# Side-chain swaps in a nanobody designed against a Zeimonas thioesterase

The target is a PaaI family thioesterase from Zeimonas, possibly a single domain of it: MHLGALWRDLGPGRSELVLDQQPHHSNSLEMAHGGVVMTLLDVAMARAGSTLAEPERGERSVLITIEMKTTFMAPATGKIRAEGRVLRRTSSMAFCEADLFDGHGHLSARASGTFRYLKQRRQ

The starting binder is a 119-residue nanobody (VHH): QVQLVESGGGLVQAGGSLRLSCTASGRTSSIKTYAWFRQAPGKEREFLATVYASFDHTYYMDSVKGRFTISRDKGKNTVYLQMDSLKPEDTAVYYCTAIRLSEGLDIYWGQGTQVTVSS

Predicted starting complex, target first:
Amino acid sequence: MHLGALWRDLGPGRSELVLDQQPHHSNSLEMAHGGVVMTLLDVAMARAGSTLAEPERGERSVLITIEMKTTFMAPATGKIRAEGRVLRRTSSMAFCEADLFDGHGHLSARASGTFRYLKQRRQ
Amino acid sequence: QVQLVESGGGLVQAGGSLRLSCTASGRTSSIKTYAWFRQAPGKEREFLATVYASFDHTYYMDSVKGRFTISRDKGKNTVYLQMDSLKPEDTAVYYCTAIRLSEGLDIYWGQGTQVTVSS
């Protein structure tokens, strides 16, 4: 099964990811798909961190998750939206949060995480 | 693209243990998470536990926390569900799932393995 995701950068240190579901196939993702919720929150935080990356020539910067905590607060229905933000950055790390909202705009889950910037040589 | 095959189900008496296995094949390199679900007769599918593919971070629903343990074998694209202190209400078909990151999320399901807990 494929769930389409639309993402965008909301400015420095901020991201949005929307999970595009077909209405006639909509299910509660919070209760039935906890792995989906965790994945969306992780990706939202990592993309927020990526907006602040400053890669050197011949390199690209990737973020790896060092640790993450997810709080599941309520079931999510409808179109799910995750919003990531960088709380603080050092030269090598980003400290992030993300919120996940259901189709009615209610906060269904929240995560916090620590990410490390890694340099990869382009090939 | 990704195929998931569960094994290890069977009949066990209450209080017993079973270990389920799930092996992923195909395009596994961008898998973010693995998870276990179950579906008892006449009920909706129930999420149980999840583990990240790249680091050891897990989450368990309260109904199985402390009794079930999800884990993975980094080298074999295999995830496990160790089920201890089994109860008759744990009787269900157990499904492995994987979430792969693409332009969106690709969700893959195994065919399931039956677990029957007798009283």

Residues are numbered sequentially along each chain, without an antibody numbering scheme. All structures and effects on binding described here come from computer prediction, not from experiment.

The site centers on a target helix running from G34 to V43, which the nanobody meets with all three of its binding loops (CDRs). CDR1 touches target T39. CDR2 covers target M38 and reaches a strand carrying T65, M68 and F72. CDR3 lies against the helix and pairs its backbone with the target's N-terminal strand at M1 and L3.

Each round applies one or more swaps to the parent sequence, meaning the best design so far, and compares the result with it.

## Round 1: I99K/S102Y

Both swaps fall in CDR3. Binder I99 rests against G35, V36 and T39 of the target helix, while S102 only grazes target H2.

Predicted binding is greatly reduced, and the parent sequence stays. The variant cannot be placed on the target with confidence. Burying a charged lysine against a largely nonpolar helix face is a plausible cause, but the bulky tyrosine could also contribute.

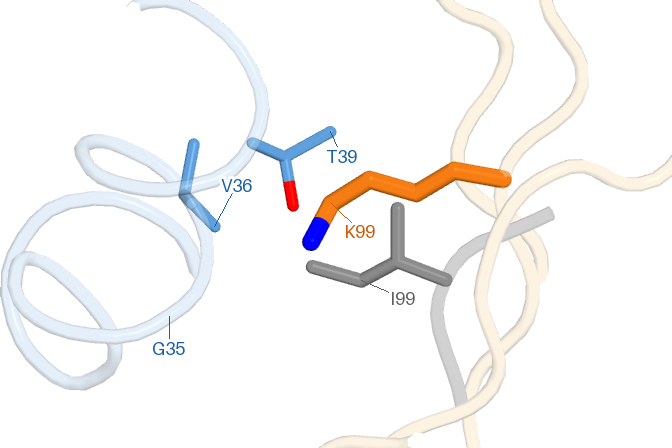
I99K beside target G35, V36 and T39, with the old side chain in gray, the new one in orange and target residues in blue. Throughout, dashed lines are the polar contacts of just the one model drawn; some don't hold up in repeat predictions, and the text doesn't count them.

## Round 2: Y59H

Binder Y59, in CDR2, leans against the aromatic ring of target F72.

The variant comes out ahead in the prediction and becomes the parent sequence. Histidine offers a smaller, more polar ring and meets the same F72. Since the partner is unchanged, the contacts do not explain the gain.

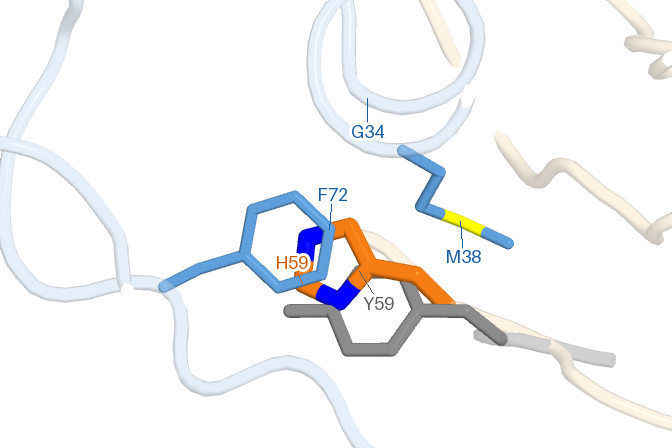
Y59H with target G34, M38 and F72.

## Round 3: L105Y

Binder L105 plays two roles in CDR3: its backbone hydrogen-bonds to that of target L3, and its side chain nestles against target L40.

This swap falls far behind in the prediction and is dropped. No reliable bound arrangement emerges. Tyrosine is longer, flatter and tipped with a hydroxyl, so it probably fits poorly in the nonpolar space that leucine occupies.

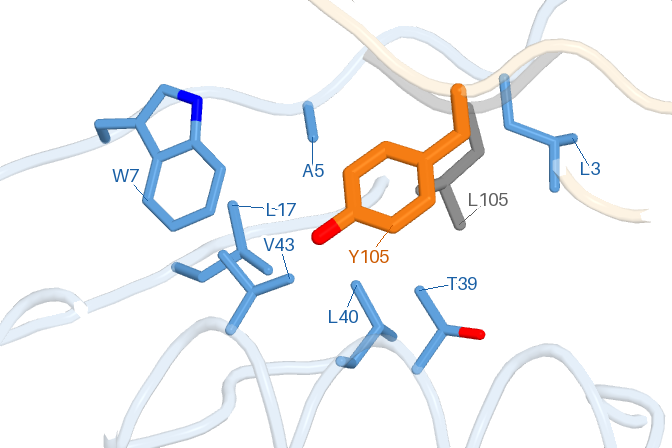
L105Y among target residues including L3, T39, L40 and V43.

## Round 4: T33N/F55I

In CDR1, binder T33 touches target G35 and hydrogen-bonds to target T39. In CDR2, F55 lies over target T65 and M68.

Predicted binding is improved, and both swaps enter the parent sequence. Binder N33 keeps the G35 contact but gives up the hydrogen bond, while I55 adds target E67 to T65 and M68. The branched isoleucine may follow the strand's surface more closely than a flat ring, although neither swap can be credited separately.

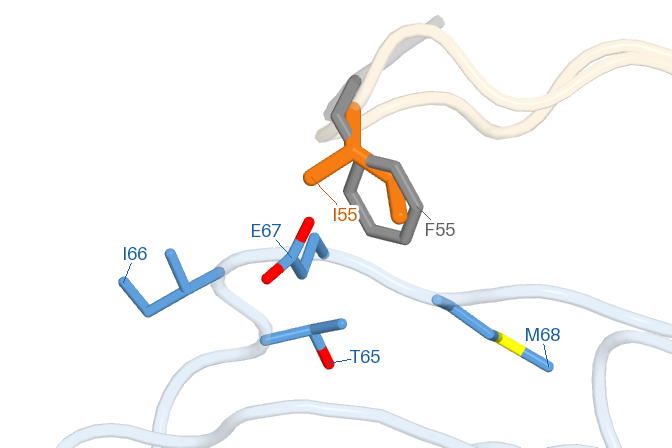
F55I beside target T65, I66, E67 and M68.

## Round 5: E103G

Binder E103, in CDR3, hydrogen-bonds through its backbone to target W7.

The prediction is essentially unchanged, so the parent sequence keeps its glutamate. G103 loses the bond and merely brushes target A5. Neither that bond nor the acidic side chain appears to contribute much.

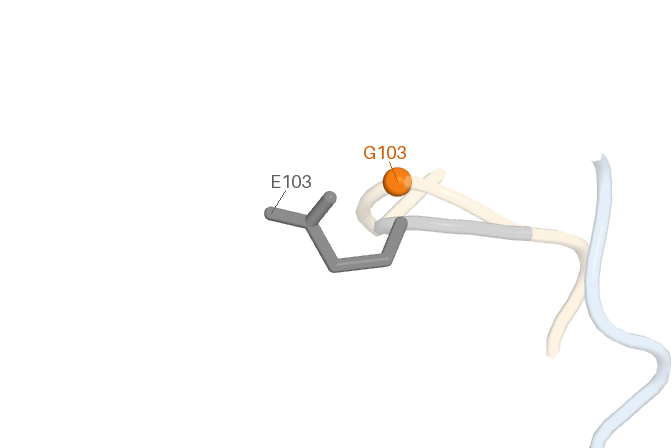
E103G, with no target residue close enough to be drawn.

## Round 6: Y52L

Binder Y52 extends from CDR2 across M38, T39 and D42 of the target helix, forming a hydrogen bond with D42.

Leucine comes out ahead in the prediction and is carried forward. L52 touches only M38, so the gain comes despite a smaller footprint. A compact aliphatic side chain may suit the methionine better. The tyrosine's hydrogen bond may also do little to repay the cost of pulling water away from an aspartate.

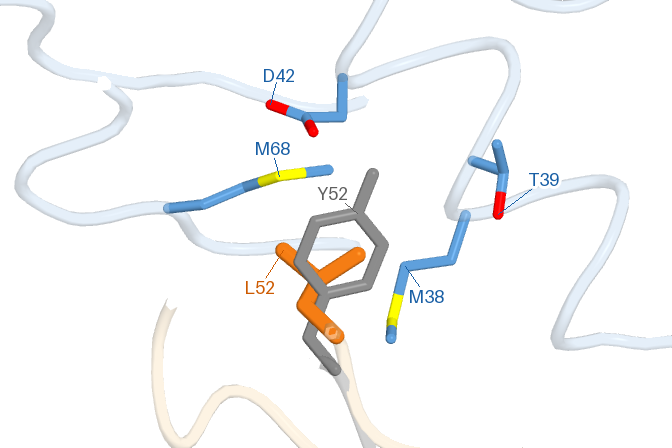
Y52L with target M38, T39, D42 and M68.

## Round 7: T50R

Binder T50, a short CDR2 residue, sits against target G35 and M38.

With arginine, predicted binding is sharply reduced, and the swap is discarded. The model finds no convincing placement for this nanobody. Target glycine lets a partner approach the helix closely, which likely leaves neither room nor a compensating charge for a long, basic side chain.

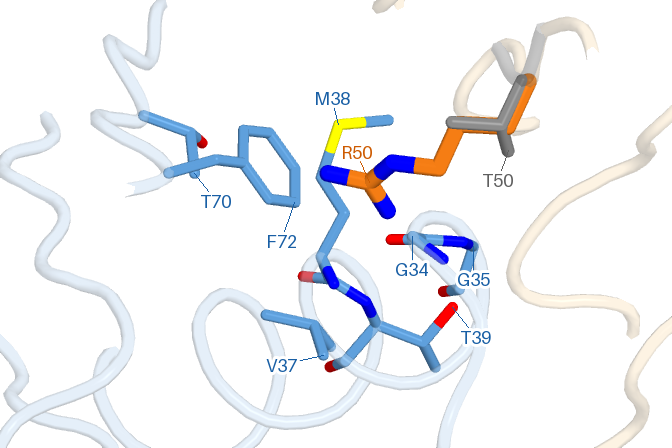
T50R laid onto the earlier design's pose, near target residues including G34, G35, M38 and T39.

## Round 8: G104Y

Binder G104, in CDR3, skims the target's N-terminal stretch from H2 to A5.

Predicted binding hardly moves, and the parent sequence is retained. Y104 settles against target G4, while binder I107 loses its contact with target L3. There is evidently space for a ring, but its new contact may simply offset the one lost.

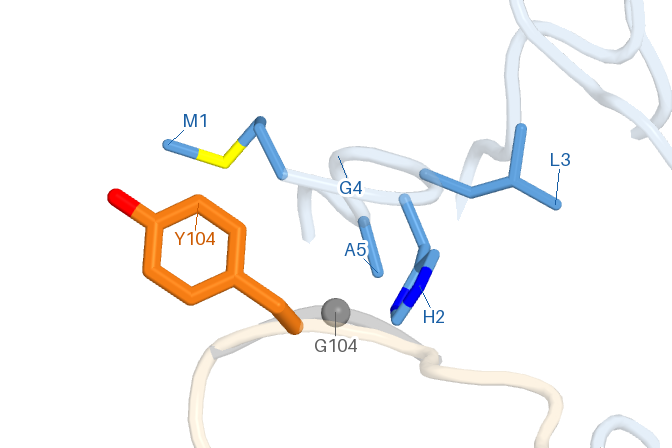
G104Y alongside target M1, H2, L3, G4 and A5.

## Round 9: I107F

Binder I107 pairs its backbone with target M1 and rests its side chain on target L3.

The two designs finish level in the prediction, so isoleucine stays. F107 preserves the backbone bond and touches target M1, L3 and V36, but binder I99 no longer meets target G35. This nonpolar patch seems to accept either hydrophobic side chain without rewarding extra size.

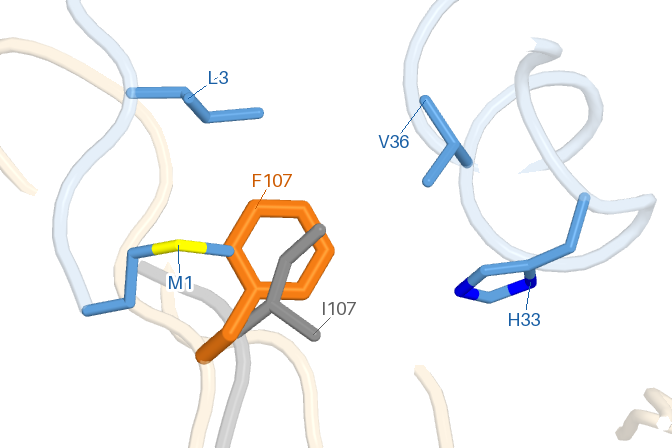
I107F with target M1, L3, H33 and V36.

## Round 10: L105Y

The swap from round 3 is now made in a parent sequence that also carries T33N/F55I/Y52L. Binder L105 still pairs with the backbone of target L3 and touches target L40.

Predicted binding is reduced, though less severely than before, and leucine is kept. This time a bound structure is obtained. Y105 maintains the backbone bond but leaves L40 for target L3, L19 and V36. Those additional neighbors apparently cannot replace leucine's fit against L40.

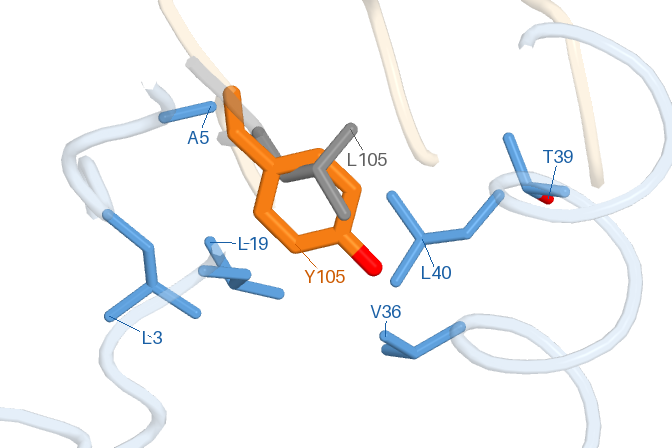
L105Y among target L3, A5, L19, V36, T39 and L40.

## Round 11: N33L

Binder N33 lies against G35 of the target helix.

The variant comes out behind in the prediction and is set aside. L33 keeps G35 and also reaches target M38, so lost contact is not the explanation. Leucine may crowd this spot, and it cannot hydrogen-bond to the nearby backbone or to the hydroxyl of target T39.

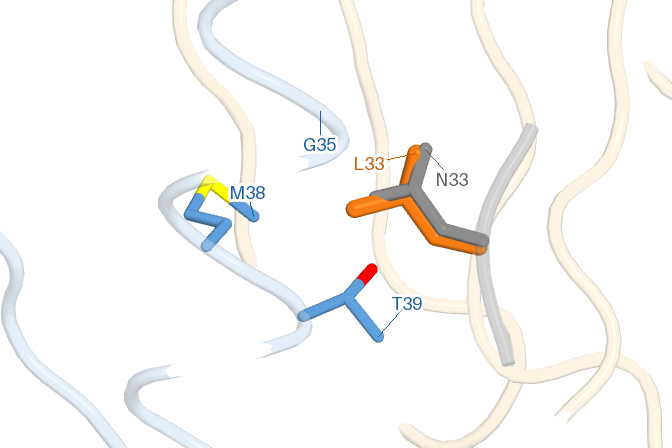
N33L next to target G35, M38 and T39.

## Round 12: S102N

Binder S102, in CDR3, makes only glancing contact with target H2.

Predicted binding is unchanged, as is the parent sequence. N102 is just as loosely associated with H2. At such a peripheral position, one small polar residue is probably as useful as another.

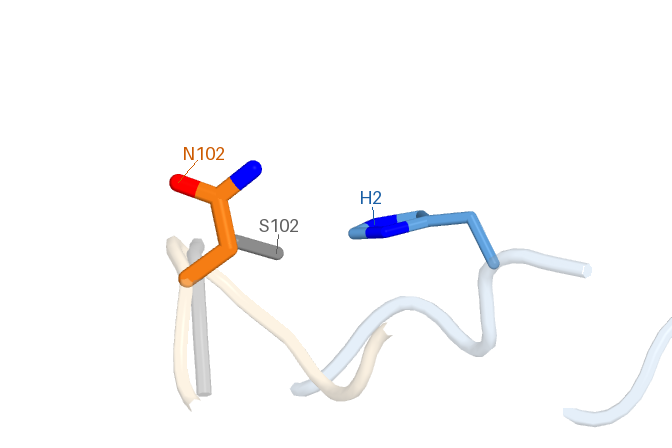
S102N near target H2.

## Round 13: A35P

Binder A35, at the end of CDR1, is at the limit of contact with target H33.

The prediction shows no clear difference, and the swap is not adopted. P35 makes firmer contact with target H33, and binder N33 gains hydrogen bonds to target T39 and the backbone of target G35. Meanwhile binder L105 slips away from target L40, so gains and losses may cancel.

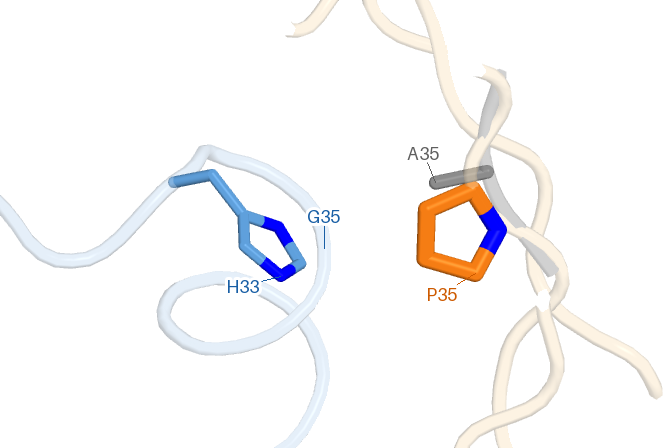
A35P with target H33 and G35.

## Round 14: N33Q/D106S

Binder N33 touches target G35, and D106, in CDR3, hydrogen-bonds to target H2.

Together the swaps reduce predicted binding, and neither is kept. Q33 stays against G35 and adds a hydrogen bond to its backbone, while S106 still bonds to H2. However, binder I99 loses target G35, and I107 loses target L3. The longer glutamine may nudge CDR3 aside, or the missing aspartate charge may matter; this round cannot distinguish them.

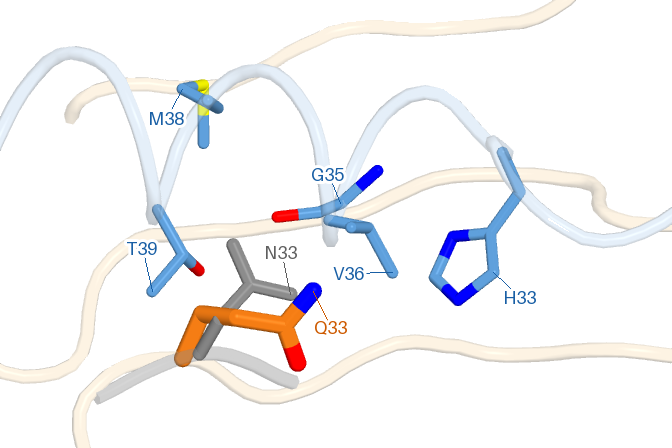
N33Q beside target H33, G35, V36, M38 and T39.

## Round 15: L105R/D106S

These adjacent CDR3 residues follow the target's N-terminal strand. Binder L105 pairs with the backbone of target L3 and touches L40, and D106 hydrogen-bonds to target H2.

This pair trails the parent sequence in the prediction and is dropped. The strand pairing rearranges: the backbone of R105 now bonds to H2, S106 bonds to the backbone of L3, and I107 loses its backbone bond with target M1. Binder L101 picks up target T39, but position 105 no longer touches L40. Arginine's charge plausibly keeps it out of that nonpolar space, though D106S may share responsibility.

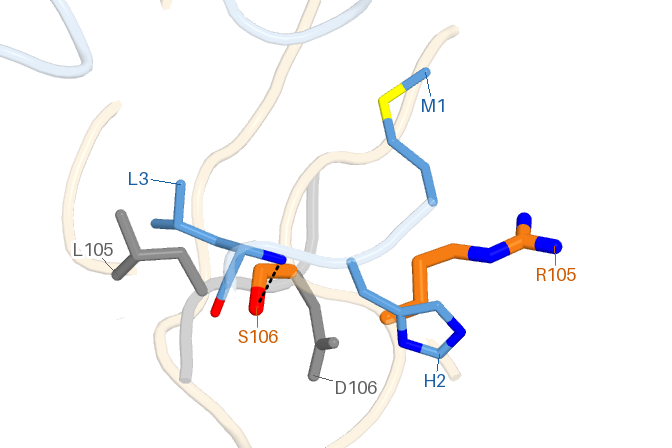
L105R/D106S with target M1, H2 and L3, the old binder laid onto the new pose.

## Round 16: H59Y

This swap restores the starting residue at binder position 59, where histidine rests on target F72.

Predicted binding is about the same, so H59 remains. Tyrosine also meets F72, and binder H57 gains a hydrogen bond to the backbone of target T70. The advantage of histidine in round 2 does not reappear, suggesting that it depends on the surrounding sequence or is not robust.

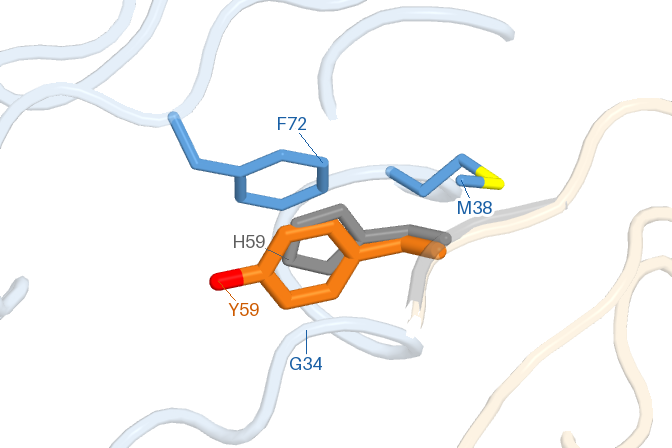
H59Y with target G34, M38 and F72.

## Round 17: T97V

Binder T97, at the base of CDR3, has no consistent contact with the target.

The swap is neutral in the prediction and is not carried forward. V97 likewise stays clear of the target, although binder H57 again bonds to the backbone of target T70. Exchanging a hydroxyl for a methyl preserves shape and probably matters little off the contact surface.

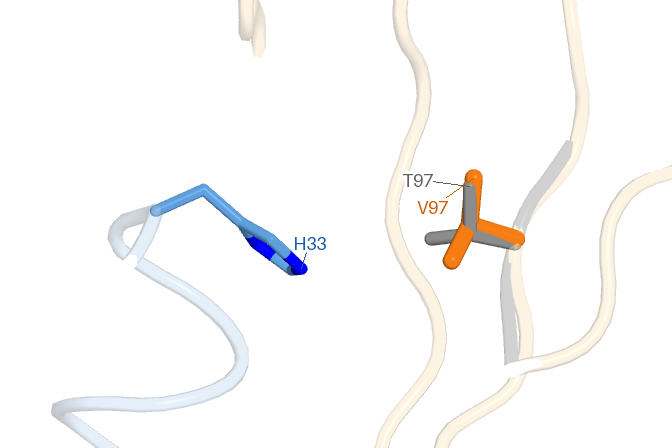
T97V near target H33.

## Round 18: H59M

Binder H59, in CDR2, lies against the ring of target F72.

Methionine leaves predicted binding effectively unchanged, and the parent sequence stands. M59 covers F72 as histidine and tyrosine do, which suggests that this contact does not require an aromatic partner.

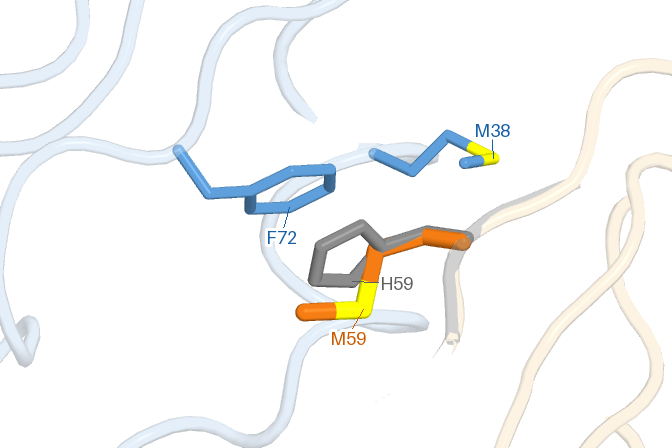
H59M beside target M38 and F72.

## The resulting design and the target's preferences

The best design is the one from round 6, carrying T33N/Y52L/F55I/Y59H. It comes out far ahead of the starting nanobody in the prediction, with a confidently modelled interface.

Final sequence: QVQLVESGGGLVQAGGSLRLSCTASGRTSSIKNYAWFRQAPGKEREFLATVLASIDHTHYMDSVKGRFTISRDKGKNTVYLQMDSLKPEDTAVYYCTAIRLSEGLDIYWGQGTQVTVSS

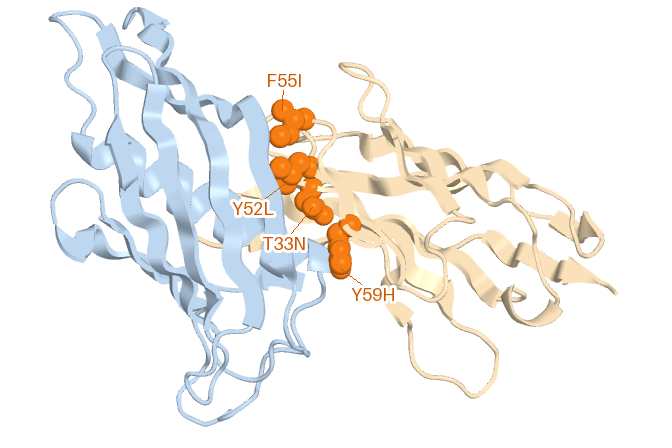
The whole final complex, with the target in pale blue, the binder in pale orange and side chains that differ from the start as orange spheres.

Over the target helix, the predictions favor compact, uncharged side chains: binder N33 at G35, T50 at G35 and M38, L52 at M38, and I99 at G35 and V36. Binder K32, L101 and the framework residues F37 and F47 complete this surface, though their alternatives are untested.

At the target's N-terminal strand, the predictions favor preserving the backbone pairing of binder 105 and 107 with L3 and M1. Position 105 does best as leucine against target L40, while 107 accepts isoleucine or phenylalanine. Binder D106 bonds to target H2, and both variants replacing it fall behind, each with a second swap. Positions 102 to 104 tolerate the single swaps tried.

Along the target strand from T65 to F72, the favored design uses a branched hydrophobic residue at binder 55 and the original H57, which hydrogen-bonds to T70 and the backbone of M68. Histidine, tyrosine or methionine at 59 can cover F72.

The predictions argue against arginine at binder 50, tyrosine at 105 and leucine at 33. Positive charge at 99 or 105 and glutamine at 33 are also suspect, although each appears only in a double swap. Additional contacts or hydrogen bonds do not in themselves improve predicted binding, and this target appears to favor side chains that fit without displacing their neighbors.